# Engineering a nanobody against bacterial peptide deformylase

The chosen site on bacterial peptide deformylase posed a problem of mixed chemistry. Aliphatic and aromatic side chains lay among acids, lysines and polar backbone groups, so a binder had to cover nonpolar surface without leaving polar atoms stripped of water and short of partners.

Target sequence: MSILKILLYPDNRLRNKAEYVNSIDNNTQIIINNLLDTLYYNKGIGLSATQVNIHKKIIVLNIEKEIILINPELIYKSNEKIDYIKEGCLSIPNIFYSVPRYKTIKIKALDRNGNKLIINSKNNYLLSICIQHEIDHLNGKLFIDYLSELKKSIIFRKINKYIKINDINK

Starting nanobody (VHH) sequence: DVQLQESGGGLVQAGGSLRLSCAASGSFSDFTTVGWWRQAPGKEREFVARIMGQFYLSLADSVKGRFTISIDSAENTLALQMNRLKPEDTAVYYCFAKLRTEYWGQGTQVTVSS

The two are predicted to dock like this:
């Protein structure tokens, strides 16, 4: 069990693109376990490896059940979007906004054992939003990137206050 | 170990309303999923309503427009408001919470008479 440090906005390492996972080995399993432990410790529903400064295409989700996504790729996106469900992010604490997301998606990925995995979000809009959110992390994108510059400046100030109050980065 | 305690069940006529409450020994914010499930006699336990990620509300099709789920942060209680009750809503209603481990309440009986 190891709880990893979650990078906080505006840490530039959150902008690094994740690398394709070429082999699923014992180190990959350690990374997945540490991501899951970190997710549960922080009571989150999704976490990308990029958020803990591991630049590999690995996502862990806790939405109804544990879901591990390695090398996820969107293979379908609906024409319709959803913009009324609020998102939060462990890297941007206490900040919640709705941003436009594809209503329905289909992805392909590998599970933690290297088996092929197809997920169709169908009517599970939270699953659709969370997968898109976590894939964005792998590409160095944050959900606040959809917001106005005014909102982003307010968020920046709030996060700096959060860091100071909670004595993070000592 | 988390303990969940339901209250507010009882007997009600069809078309009536009931409000179920669930108290937890810990904060409901400690869980990624909280909700209500029910089990009618001779049937499997079925989903009724839940809140995921503190924001995402989901209701079973059979209760949409009639039931409302909410968390009262001040009282730290999970509530199920049940309106326009039907005899087919008769069941034992269970409070549910999950982070990694699933936690279930003991259940509260709801009986809807015609």
């Amino acid at each position: 069990m190891s709880i990893l440090k979650i990078l906080l906005y505006p840490d530039n390492r959150l902008r690094n693109k994740a690398e394709y996972v070429n082999s699923i080995d014992n180190n990959t399993q350690i990374i997945i376990n540490n991501l899951l432990d970190t997710l549960y410790y922080n009571k989150g529903i999704g976490l990308s490896a990029t958020q803990v400064n591991i630049h590999k295409k690995i996502i862990v989700l806790n939405i109804e059940k544990e879901i591990i996504l390695i090398n996820p790729e969107l293979i379908y996106k609906s024409n319709e979007k959803i913009d009324y469900i609020k998102e939060g992010c462990l890297s941007i604490p206490n900040i919640f906004y709705s941003v436009p997301r594809y209503k329905t998606i289909k992805i392909k990925a590998l599970d933690r054992n290297g088996n092929k995995l197809i997920i169709n979000s169908k009517n599970n809009y939270l699953l659709s939003i969370c997968i898109q959110h976590e894939i964005d992390h792998l590409n160095g994108k944050l959900f606040i990137d959809y917001l106005s510059e005014l909102k982003k400046s307010i968020i920046f100030r709030k996060i700096n206050k959060y860091i100071k109050i909670n004595d993070i980065n000592k | 170990d988390v303990q969940l305690q339901e209250s507010g069940g009882g007997l009600v006529q069809a078309g009536g309303s009931l409000r179920l409450s669930c108290a937890a020994s810990g904060s409901f914010s400690d869980f990624t999923t909280v909700g209500w499930w029910r089990q009618a006699p001779g049937k499997e336990r079925e989903f009724v309503a839940r809140i995921m990620g503190q924001f995402y509300l989901s209701l079973a099709d059979s209760v949409k427009g009639r039931f409302t789920i909410s968390i009262d942060s001040a009282e730290n209680t999970l509530a199920l408001q049940m309106n326009r009750l039907k005899p087919e809503d008769t069941a034992v209603y269970y409070c549910f919470a999950k982070l990694r481990t699933e936690y279930w309440g003991q259940g509260t009986q709801v009986t809807v008479s015609s």

All structures and binding effects described here were predicted by computation, not measured. Residues are numbered sequentially along each chain, not by an antibody scheme. Each mutant was made from the best design so far, called the template, and compared with it.

1. The binder was changed by R100L, replacing a CDR3 arginine that formed a salt bridge with target D37 and lay against Y40. What followed for predicted binding was severe impairment. The mutant could not be placed reliably on the target. Leucine could still offer nonpolar surface to a tyrosine ring but could not pair with a carboxylate, so the lost charge was a likely cause.

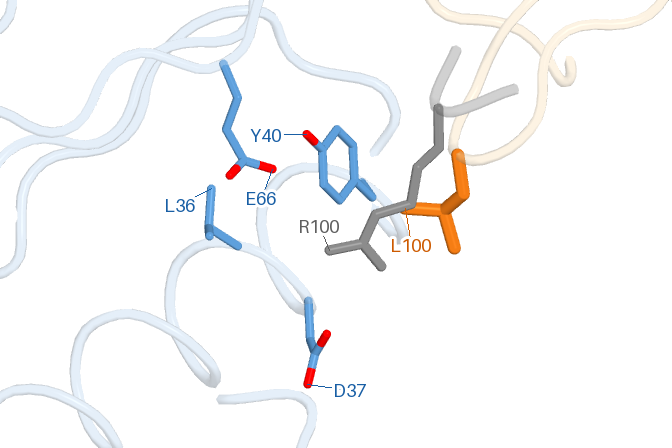
Binder mutation R100L is shown with the old side chain gray, the new one orange, and target residues L36, D37, Y40 and E66 blue. These views use one predicted model apiece and draw its polar contacts as dashes; the text counts only contacts that most of the models share.

2. In CDR1, T32G removed a side chain that touched target K43 and hydrogen-bonded to N62. What it produced was much weaker computed binding. No dependable model of the complex emerged. Glycine lacks even a beta carbon and frees the backbone, so it may have loosened the loop.

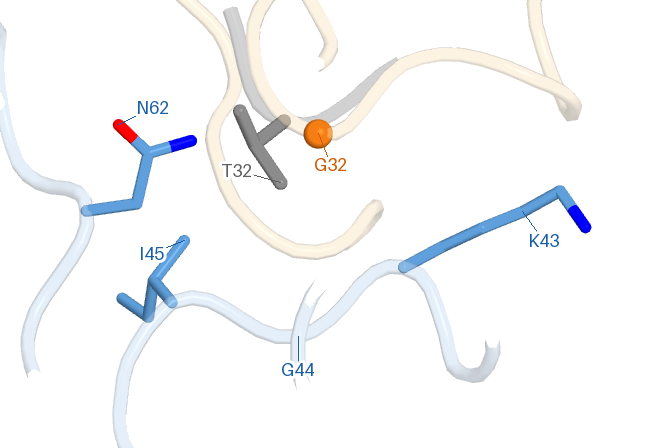
Binder mutation T32G is shown with target K43, G44, I45 and N62.

3. R50E and F55M altered CDR2, where R50 formed a salt bridge with target E64 and F55 rested on target K86 and F96. With both in place, the binder was predicted to fall far short of the template. Its position on the target became uncertain. A glutamate facing E64 would plausibly be repelled, although the loss of the aromatic ring could also have contributed.

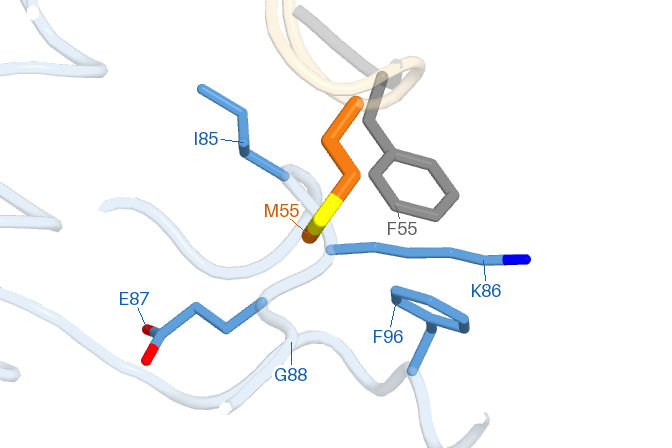
F55M is shown with the mutant overlaid on the template's pose, beside target K86, E87 and F96.

4. The CDR2 mutations M52T and S58D replaced a methionine that touched target L126 and a serine with no consistent partner. What followed for predicted binding was enhancement, and this mutant became the template. T52 still touched L126, while D58 had no lasting contact. The contacts therefore did not explain the gain, and neither mutation could be credited alone.

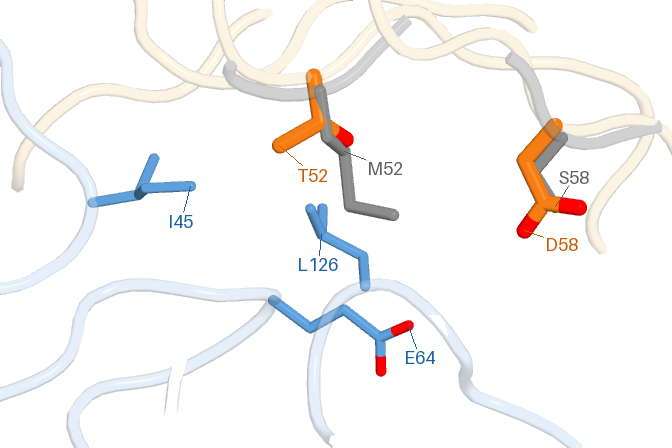
Binder mutations M52T and S58D are shown with target I45, E64 and L126.

5. S29W replaced a CDR1 serine that grazed target K43, and L99K a CDR3 leucine that lay against target Y40 and K43, its backbone hydrogen-bonded to N62. The pair produced far weaker modelled binding. No trustworthy arrangement of the complex was found. A lysine beside K43 may have traded nonpolar packing for repulsion, but the bulky tryptophan was also suspect.

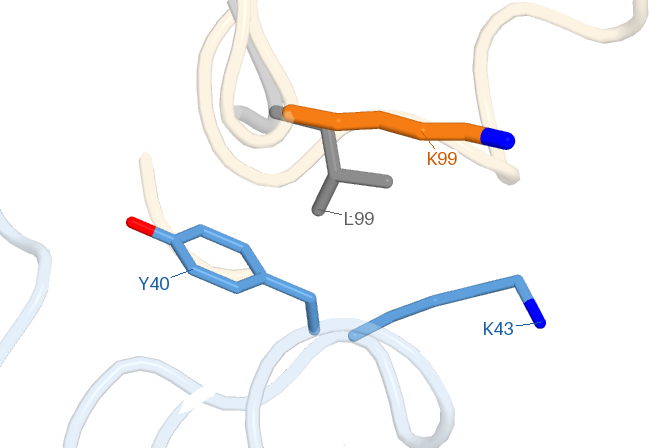
Binder mutation L99K is shown with target Y40 and K43.

6. T32Y enlarged a residue that touched target K43, I45 and N62, while R50V removed the arginine paired with target E64. With these in place, the binder greatly underperformed the template in the prediction. Its contacts could not be assigned with confidence. Crowding by the tyrosine, loss of the salt bridge, or both could have been responsible.

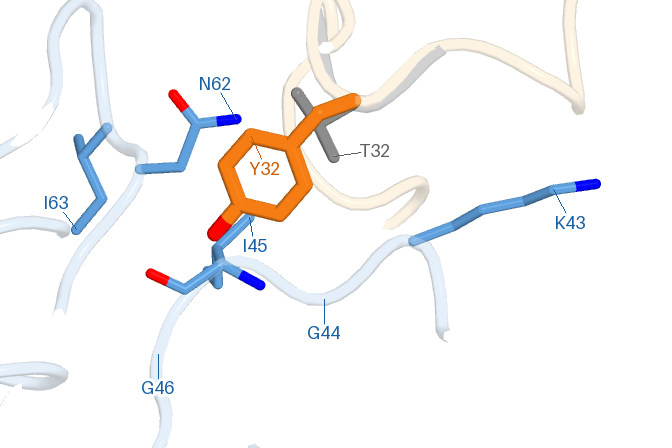
T32Y is shown with the mutant overlaid on the template's pose, among target K43, I45, N62 and I63.

7. D30S removed an aspartate salt-bridged to target K43, and Y56V a tyrosine lying on target I85 and L126. What followed for predicted binding was essentially no net effect, and the template was kept. S30 only brushed K43, but the binder shifted. V56 met target K86 and F96 and formed a backbone hydrogen bond with K86, while binder R50 reached target N124 and L126. Gains and losses apparently cancelled.

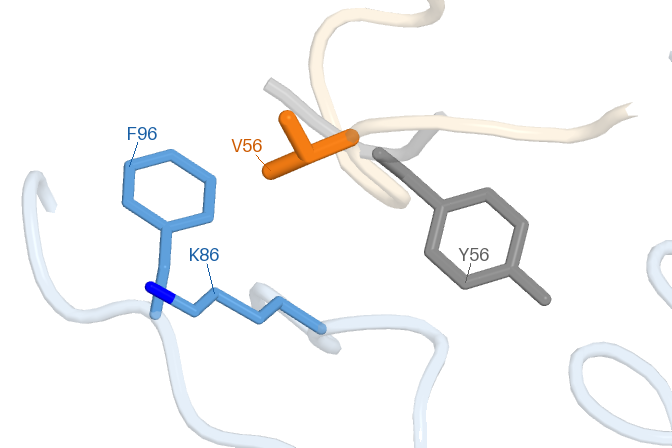
Y56V is shown with the template overlaid on the mutant's pose, beside target K86 and F96.

8. T32A trimmed the threonine that packed against target K43 and I45 and hydrogen-bonded to N62. What it produced was tighter predicted binding, and the mutation was carried forward. A32 made only light contacts, and the binder resettled. R50 gained target N124 and L126, and T52 moved from L126 to target I45, although the salt bridge from binder D30 was lost. The threonine's hydrogen bond was evidently dispensable. A methyl group probably left room for this seating while restraining the loop as glycine could not.

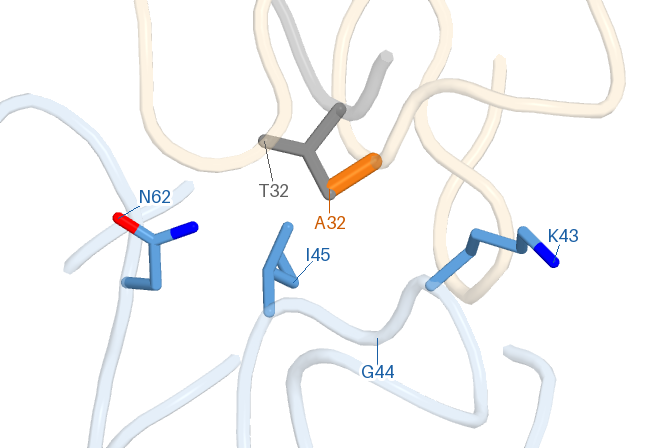
Binder mutation T32A is shown with target K43, G44, I45 and N62.

9. T33F replaced a CDR1 threonine that only skimmed target I45. With it in place, the binder was predicted to underperform the template. Yet the ring contacted target I45, N62, I63 and L126. The added contacts did not explain the decline, though fitting so large a group may have strained the loop or shielded polar atoms from water.

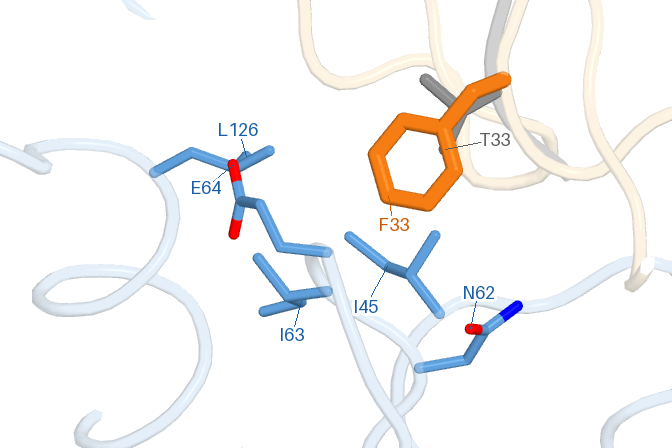
Binder mutation T33F is shown with target I45, N62, I63 and L126.

10. The binder was changed by T52N, at a CDR2 position now resting on target I45. What followed for computed binding was impairment. Asparagine kept the contact, so the difference probably lay in its quality. Threonine, like the original methionine, offered a methyl group to this aliphatic patch, whereas asparagine presented a polar amide.

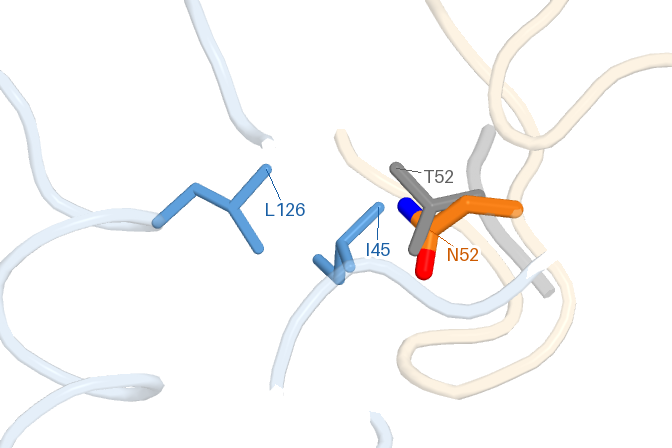
Binder mutation T52N is shown with target I45 and L126.

11. F55S removed a ring that, in the current template, sat among target I45, E87, L126, I129, C130 and H133. It was paired with L99Y, at the leucine lying against target Y40 and K43. Together they produced much weaker predicted binding. The mutant had no well-defined placement. Emptying a largely nonpolar pocket was a likely cost, although a poor fit of tyrosine at position 99 could not be excluded.

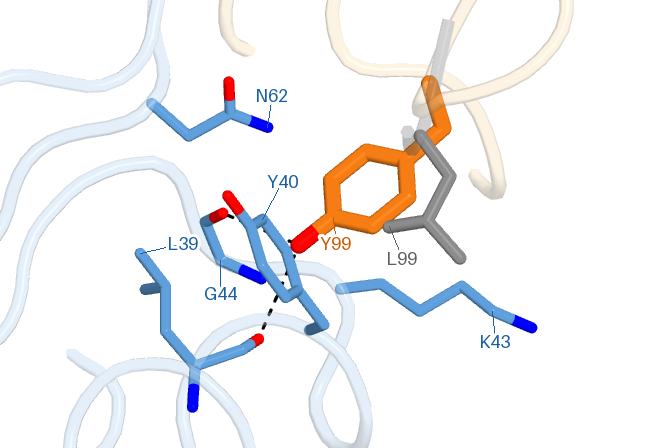
Binder mutation L99Y is shown with target L39, Y40, K43 and N62.

12. F55Y added one hydroxyl to the ring held in that same target pocket. With it in place, the binder fell far below the template in modelled binding. The binder shifted, and Y55 lay against target K86, E87 and F96, hydrogen-bonding to the backbone of G88. Binder R50 lost target N124 and L126, and binder Q54 lost target L90. The pocket apparently could not accommodate the hydroxyl, and the new hydrogen bond did not compensate.

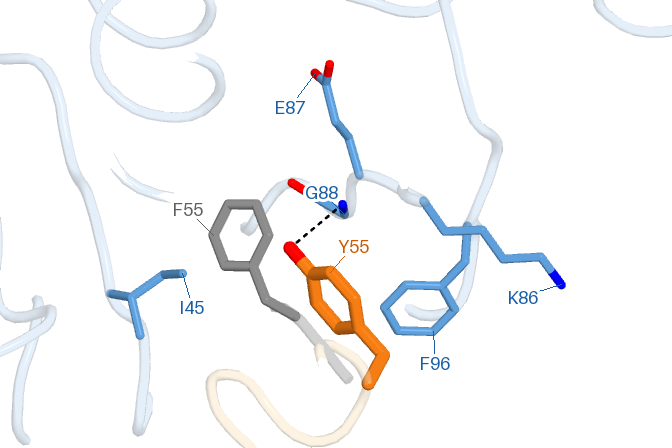
F55Y is shown with the template overlaid on the mutant's pose, near target K86, E87, G88 and F96.

13. F28L changed a CDR1 residue with no persistent target contact. Y56G removed a ring that touched target F96, at a position whose backbone bonded to that of target K86. What followed for predicted binding was enhancement, and the mutant became the template. G56 kept the backbone bond, binder D30 regained its salt bridge with target K43, and binder K98 packed against target E64. The ring was evidently unnecessary, and glycine may have eased the fit, but F28L could also have contributed.

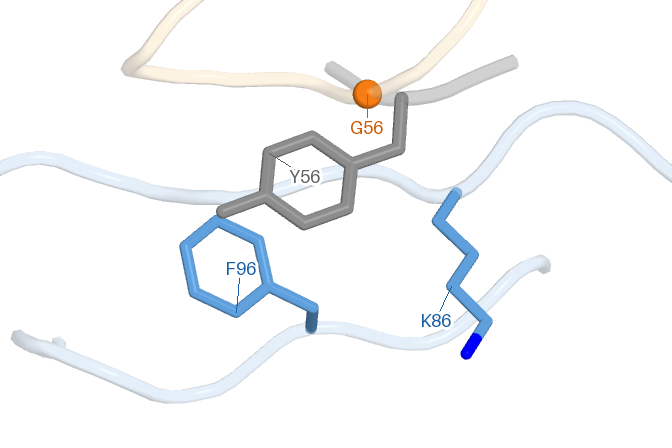
Binder mutation Y56G is shown with target K86 and F96.

14. G56E and L99D put acids in place of the glycine bonded to target K86 and the leucine resting on target Y40. What they produced was far weaker computed binding. E56 touched target K86 and F96 but lost the backbone bond, while D99 kept its backbone bond to target N62 but lost Y40. Either loss could have mattered, and a short carboxylate was probably a poor substitute for leucine against an aromatic ring.

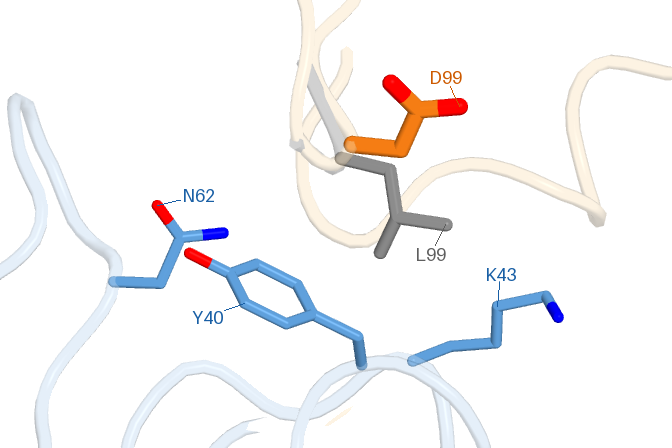
Binder mutation L99D is shown with target Y40, K43 and N62.

15. F55L replaced the ring in the target pocket lined by I45, I129 and H133, and L57F enlarged a CDR2 residue that grazed target I85. With both in place, the binder was expected to underperform the template by a wide margin. L55 stayed in the pocket but no longer reached I129 or H133, and F57 still only grazed I85. Incomplete filling was a plausible cause, though the two mutations were not separated.

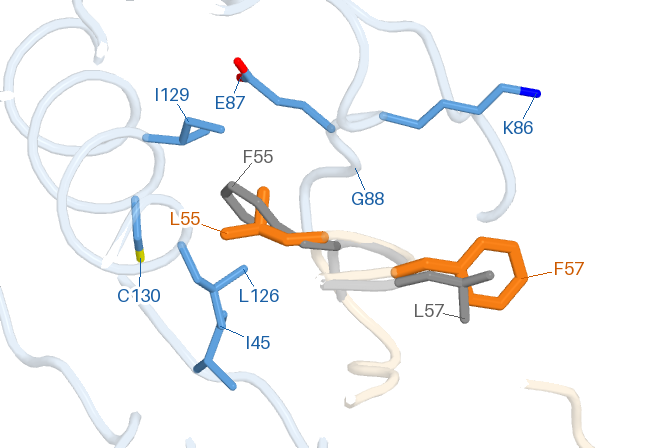
Binder mutations F55L and L57F are shown with target I45, E87, L126, I129 and C130.

16. The binder was changed by G53R and D58T, at a glycine lightly touching target F96 and an aspartate that now lay against target L126. Predicted binding showed little net change, and the template was retained. R53 contacted target K43 and T58 contacted target I85 and L126, but binder D30 lost its salt bridge to K43. The added packing may only have offset that loss.

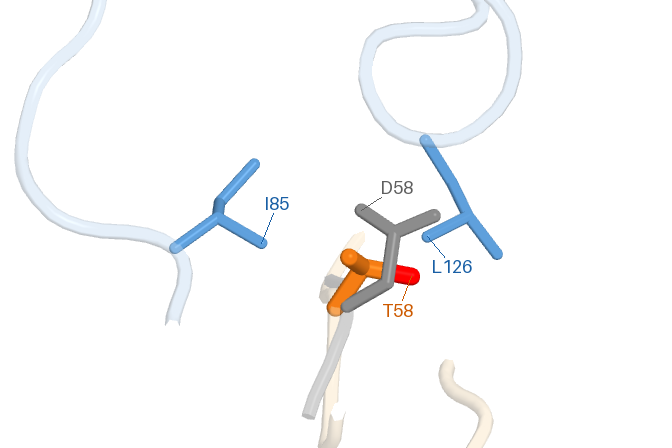
Binder mutation D58T is shown with target I85 and L126.

The best design was mutant 13, which carried F28L, T32A, M52T, Y56G and S58D. It was predicted to bind far better than the starting nanobody, and its interface was modelled with confidence.

Final sequence: DVQLQESGGGLVQAGGSLRLSCAASGSLSDFATVGWWRQAPGKEREFVARITGQFGLDLADSVKGRFTISIDSAENTLALQMNRLKPEDTAVYYCFAKLRTEYWGQGTQVTVSS

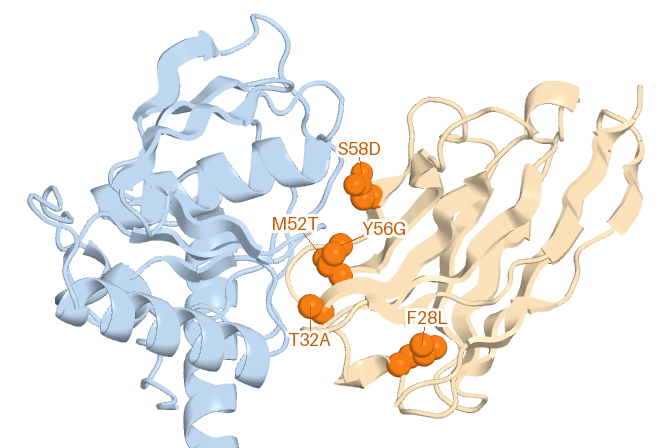
The final complex is shown with the target pale blue, the binder pale orange, and side chains that differ from the start as orange spheres.

The predictions favored an interface centred on CDR2. Phenylalanine at binder position 55 filled the pocket formed by target I45, E87, L126, I129, C130 and H133. Beside it, binder Q54, which was never varied, hydrogen-bonded to the target backbone at I45, G46 and G88, and binder G56 bonded to the backbone of target K86. Nonpolar contact came also from threonine at 52 against target I45 and leucine at 99 against target Y40. Around this core, binder R50, R100 and D30 paired with target E64, D37 and K43 respectively, the last pair appearing the most expendable. Position 32 did best with alanine.

The predictions disfavored glycine at binder position 32, phenylalanine at 33, asparagine at 52, tyrosine at 55 and leucine at 100. Every mutant that replaced R50 or L99, or shrank F55, also fared badly, although each carried a second mutation. Overall, they favored a binder that filled the pocket with an unsubstituted ring, matched the target's backbone and acidic groups, and avoided extra bulk at positions 32 and 33.